# Editing a nanobody against a Bilophila Mor-domain protein

The starting design was a nanobody modelled with all three CDR loops against a Mor transcription activator domain-containing protein from Bilophila. The structures and binding effects here are computed, not measured, and may be mistaken.

Target: MSEWVSRPDLEELIGREATEQLCEALGGVPFYVPIKPKPDIELAKIVGFGRACALCEAFGGAYITVPLGNRPEPYKVRIMRLIDEGKAPPQIARELGTTERYVRTILSRYQRKPRQLTFF

Starting nanobody: QVQLVESGGGLVQPGGSLRLSCAASGSTSFIIRMGWYRQAPGEQRESVASMLGRSKPSYADSVKGRFTISRDNAKNTVALQMNSLKPEDTAVYYCHAIQSNRYGEDHYWGQGTQVTVSS

Predicted starting complex, target first:
Amino acid sequence: MSEWVSRPDLEELIGREATEQLCEALGGVPFYVPIKPKPDIELAKIVGFGRACALCEAFGGAYITVPLGNRPEPYKVRIMRLIDEGKAPPQIARELGTTERYVRTILSRYQRKPRQLTFF
Amino acid sequence: QVQLVESGGGLVQPGGSLRLSCAASGSTSFIIRMGWYRQAPGEQRESVASMLGRSKPSYADSVKGRFTISRDNAKNTVALQMNSLKPEDTAVYYCHAIQSNRYGEDHYWGQGTQVTVSS
């Protein structure tokens, strides 16, 4: 069974740096996560044996596809992540090389009633 | 379950160029690395170049700057452009592939293609 595994899910499982290494190496290429971790397989060489063990616990015996590496995420994903980090729209615009107006438009378009907004 | 077929070998003068190609057929899903090894008479087989995934190449020091590996993901083929060839490059060149599975990895080898660099 093929599973698409999101970048946030990978980062929770093996951390940001290892996720980047995995996506750079095997992004877009379906590959098996073996039932039992082995130190001499490509997966272990890419992320290290400990993180390969974590992947095997999560996905062992399945094949998965991970996101492409070094590919810019859509602006909406990057904006939402930076908001979650506590950054303000002007700062987000500077970091992404876009305008504050665009950032605020994206936040308005894709904001719903977040849980921190009180139901009245 | 994967068959690898090389082509493009031959005789070439020093300083010349050749382009090797390797096509994978059969059950080719989950191939995570394709590349080239070579073996001269009386020597051990050595890695030359390989492509991890879609776009991450690596090269032996002896061929860096002269050889370029490329992969056509749609056709499951890998090619090796060999420029500035030297007599020391004379060898049988083998295509190699690593395919992942539930238990680890399987390795596949082609039959080999002769490259001879001689005056």

Numbering is sequential along each chain, rather than by an antibody scheme. CDR1 reached from the target's P30, Y32 and Y63 to its L26 and E42, with binder R33 forming a salt bridge to E42. CDR2 covered target A25, L26, V29 and I46, while CDR3 ran along Y32, I35, K38, I41 and E42. Every edit below was to the binder, and each round was compared with the parent sequence, the best design up to then.

## Round 1: L52S

L52 in CDR2 rested against the target's helical residues A25, L26 and I46. Serine was predicted to be very harmful, and the model could not place the binder reliably. A small polar side chain probably left this hydrophobic patch uncovered.

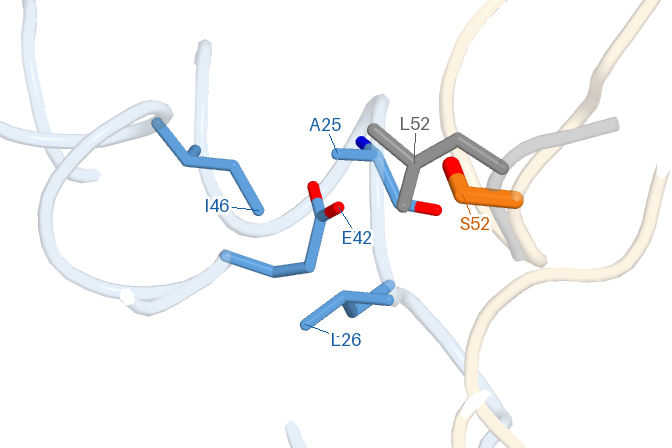
L52S near target A25, L26 and I46, with the old side chain gray, the new one orange and target residues blue. Here and below, any dashes link polar atoms that lie close in one sampled model; a bond that most other predictions lack is treated as absent in the text.

## Round 2: S100Y

S100 in CDR3 lay against target Y32 and hydrogen-bonded to its backbone. With tyrosine, predicted affinity fell sharply. No dependable pose emerged, perhaps because the ring neither fitted the space nor reproduced serine's short hydrogen bond.

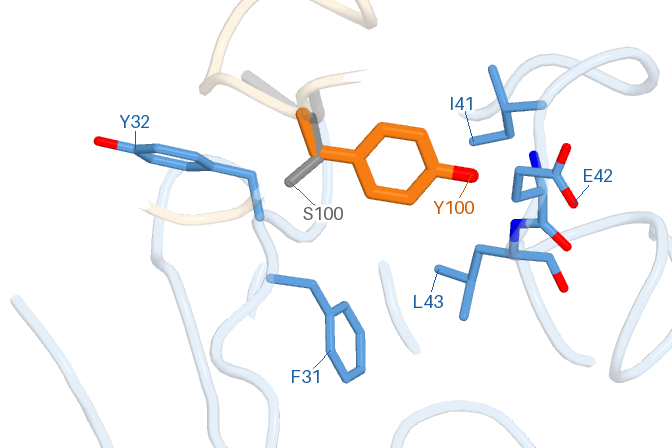
S100Y beside target F31, Y32 and E42.

## Round 3: R102H/G104Q

In CDR3, R102 contacted target Y32, I35 and G61, with a backbone-to-backbone hydrogen bond to I35 and another bond to G61's backbone. G104 only grazed P34, K38 and I41. The pair ranked far worse and left the pose uncertain. Losing arginine's reach or glycine's flexibility could each explain that.

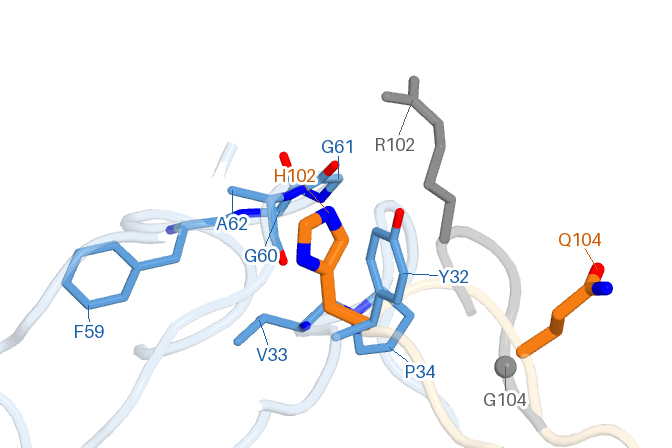
R102H/G104Q near target Y32, P34 and G61.

## Round 4: L52F/E105H

L52 covered the A25/L26/I46 patch, while E105 in CDR3 touched target I41 and E42 and hydrogen-bonded to E42's backbone. By the model, this variant was much less likely to bind, and its placement was unresolved. Phenylalanine may have crowded the patch, or histidine may have broken the bond.

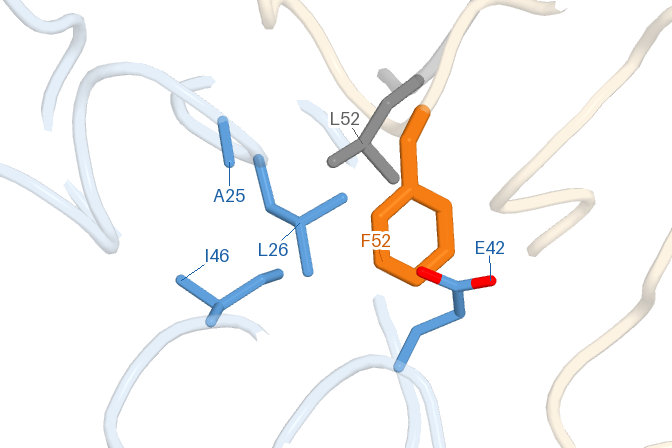
L52F beside target A25, L26 and I46.

## Round 5: R102E

This time R102, lying along target Y32, I35 and G61, was edited alone. Glutamate came out far behind in the prediction, without a trustworthy pose. Shorter and negatively charged, it presumably could not replace arginine's long contact surface or donate a side-chain hydrogen bond.

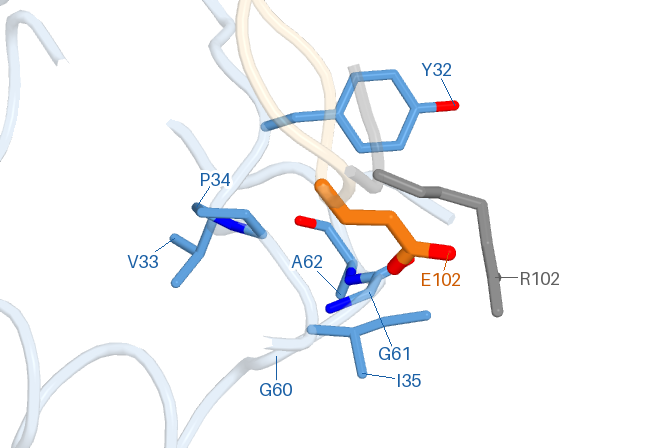
R102E near target Y32, I35 and G61.

## Round 6: K56L/Y103I

K56 in CDR2 touched target A25. Y103 in CDR3 leaned on I35 and hydrogen-bonded through its own backbone to K38. The pair was predicted to be helpful and became the parent sequence.

L56 still met A25, and I103 kept the K38 bond but gave up the I35 contact. Leucine may suit a nonpolar alanine better than lysine does, though neither edit was tested alone.

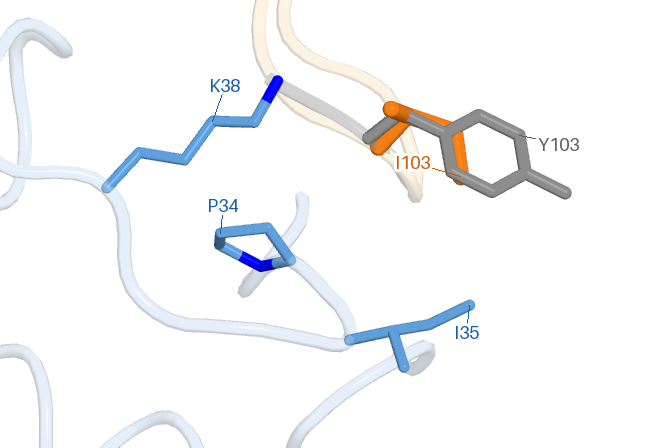
Y103I near target P34, I35 and K38.

## Round 7: N101D

N101 in CDR3 only brushed target Y32 and P34. Aspartate ranked far worse, with no well-defined complex. Such light contacts do not explain the result, though adding a charge or losing an amide that shaped the loop might.

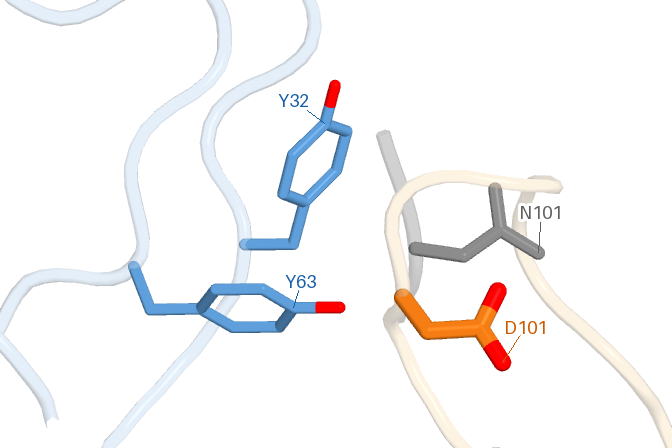
N101D near target Y32 and Y63.

## Round 8: S29R/P57T

Neither S29 in CDR1 nor P57 in CDR2 had a consistent target contact. Predicted affinity rose, and both edits were carried forward. R29 now skimmed target M1, S2, P30 and Y63, while T57 stayed clear. Arginine's extra reach or a more relaxed CDR2 could have contributed.

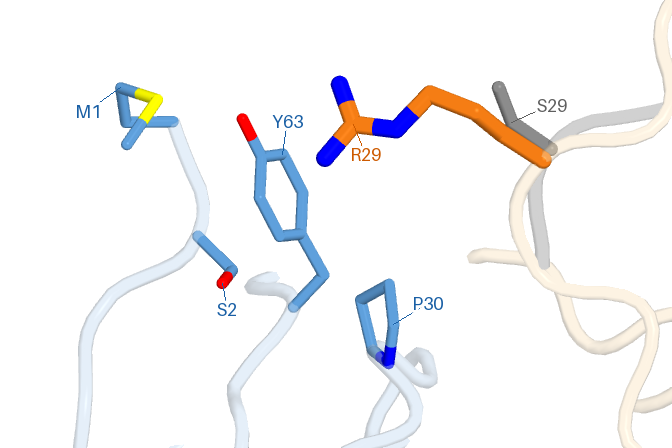
S29R near target M1, S2, P30 and Y63.

## Round 9: L52V/L56I

L52 sat on target A25, L26 and I46, and L56 on A25. The variant came out behind in the prediction. V52 made only glancing contact with its patch, whereas I56 touched both E24 and A25. Valine's shorter reach was the likelier cause, consistent with serine's result, but it was not isolated.

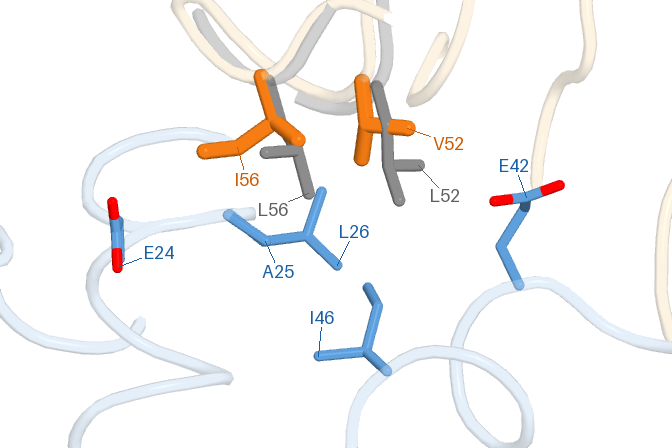
L52V/L56I beside target E24, A25, L26 and I46.

## Round 10: S55D

S55 in CDR2 made no lasting contact with the target. Aspartate made binding more likely, by the model, and joined the parent sequence. It came just within reach of target E24, another acidic residue, so the contacts offered no explanation for the gain.

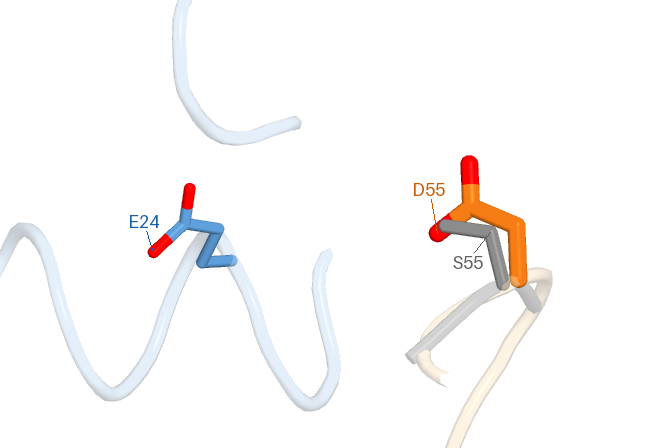
S55D near target E24.

## Round 11: S100I

S100 still held its hydrogen bond to the backbone of target Y32. Isoleucine was predicted to be very harmful, and the model found no convincing arrangement. Like tyrosine, it added bulk and removed the hydroxyl close to the main chain, suggesting that this spot needed something small and polar.

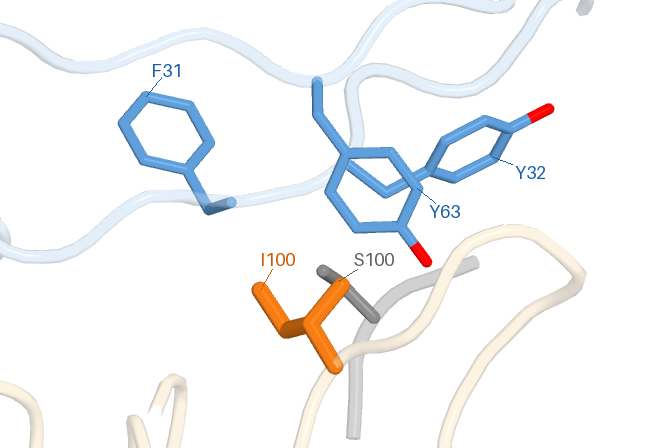
S100I near target F31, Y32 and Y63.

## Round 12: F30Y/G53S

F30 in CDR1 nestled among target P30, F31, Y32 and Y63, while G53 in CDR2 lightly touched A25, L26 and V29. Predicted affinity fell steeply, and the pose became unreliable. Each edit introduced a hydroxyl near largely nonpolar surface, and either may have lacked room.

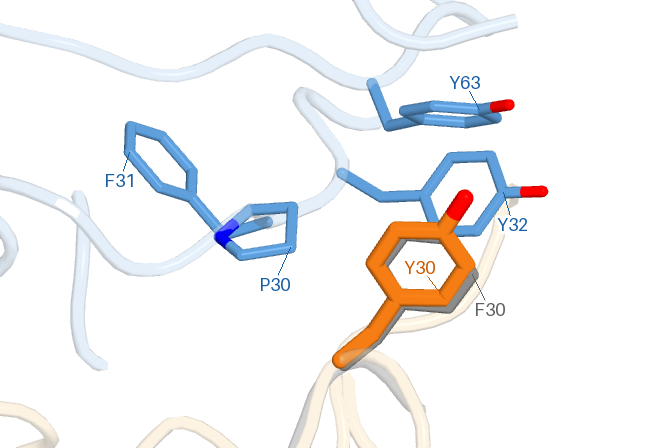
F30Y among target P30, F31, Y32 and Y63.

## Round 13: I32H/D106E

Binder I32 in CDR1 contacted target L26 and E42, whereas D106 in CDR3 had no regular partner. The pair ranked worse. The pose shifted, H32 kept E42 but lost L26, and binder E105 no longer rested against E42. E106 remained off the interface, so histidine's poorer match to leucine was a plausible cause.

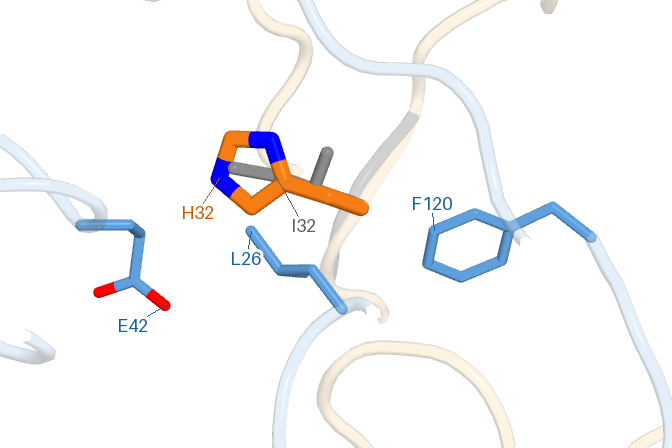
I32H near target L26, E42 and F120.

## Round 14: F30M/R102F

F30 occupied the target's P30/F31/Y32/Y63 cluster, and R102 spanned Y32, I35 and G61. This combination came out far behind in the prediction.

M30 retained the same partners, and F102 kept Y32 and I35, including the backbone bond, but lost G61. Binder D55 gained a salt bridge to target R71, while binder R29 lost its packing against Y63 and E105 its packing against E42. Similar contacts may have concealed a poorer fit from either edit.

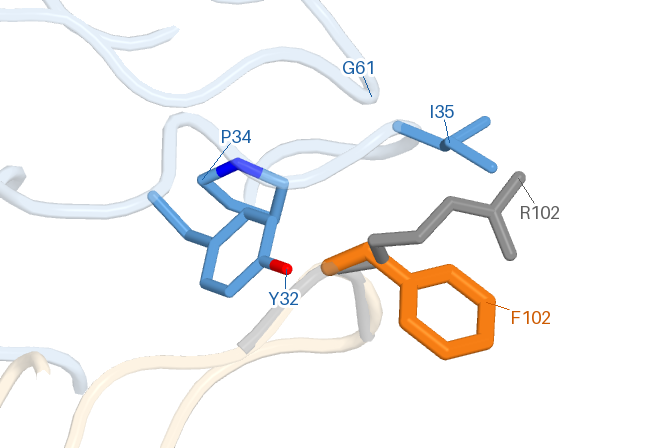
R102F near target Y32, I35 and G61.

## Round 15: L52F/R102Q

L52 covered target A25, L26 and I46, and R102 reached across Y32 and I35 to G61. The model judged the variant far less likely to bind and could not settle on a pose. Both positions had been sensitive before, so either a bulkier ring or a shorter, uncharged side chain might have been responsible.

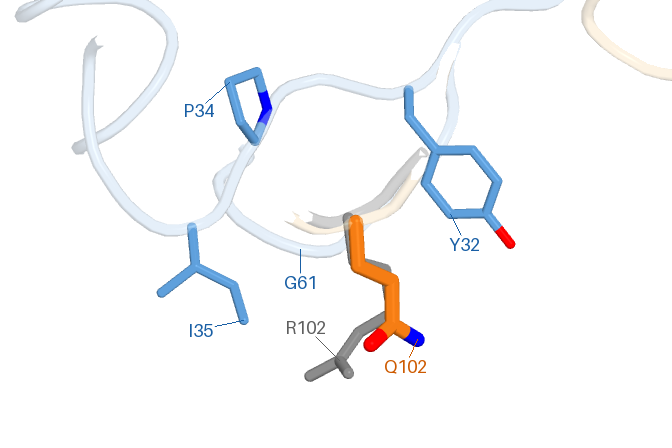
R102Q near target Y32, I35 and G61.

## Round 16: R54Y

R54 in CDR2 lay against target V29 and L68. Tyrosine ranked far worse. The binder moved, leaving Y54 just grazing target Q116, while L52 lost A25 and L26 and R29 lost Y63. Arginine's flexible chain probably fitted where a rigid ring could not.

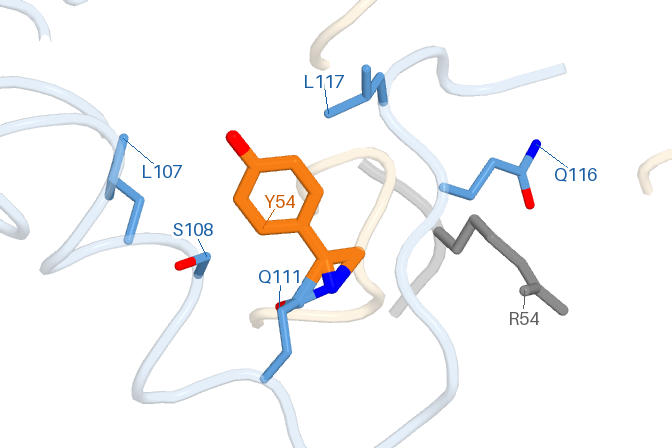
R54Y near target Q111, Q116 and L117.

## The resulting design

The best design came from round 10 and carried S29R/S55D/K56L/P57T/Y103I. It ranked far better than the start, with a confidently predicted interface.

Final nanobody: QVQLVESGGGLVQPGGSLRLSCAASGSTRFIIRMGWYRQAPGEQRESVASMLGRDLTSYADSVKGRFTISRDNAKNTVALQMNSLKPEDTAVYYCHAIQSNRIGEDHYWGQGTQVTVSS

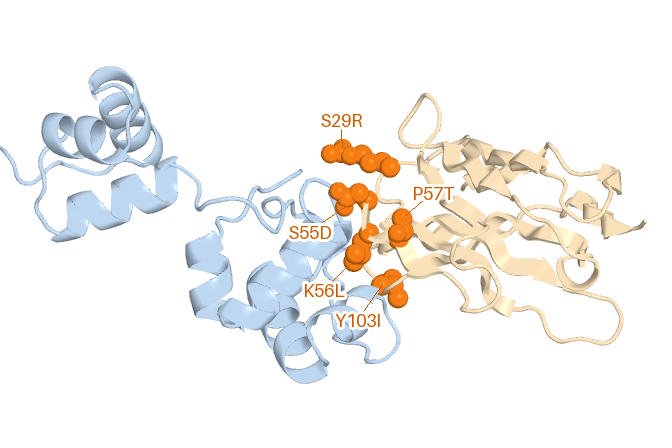
The whole final complex, with the target pale blue, the binder pale orange and side chains changed from the start as orange spheres.

## What this target wants from a binder

The predictions favor a hydrophobic core with closely matched shapes: binder L52 on target A25/L26/I46, I32 against L26, and F30 in the cluster around Y32 and Y63. Evidence for I32 and F30 came only from paired edits. They also favor a small hydrogen-bonding serine at binder position 100, neutral asparagine at 101, and long, flexible arginines at 54 and 102. Binder R33, I98 and E105 met target E42 in the final model, although R33 and I98 were never varied.

Predicted gains came at the edges, from edits at binder positions 29, 55, 56, 57 and 103. The predictions argue against shrinking L52, enlarging S100, putting acids at 101 or 102, or replacing R54 with tyrosine.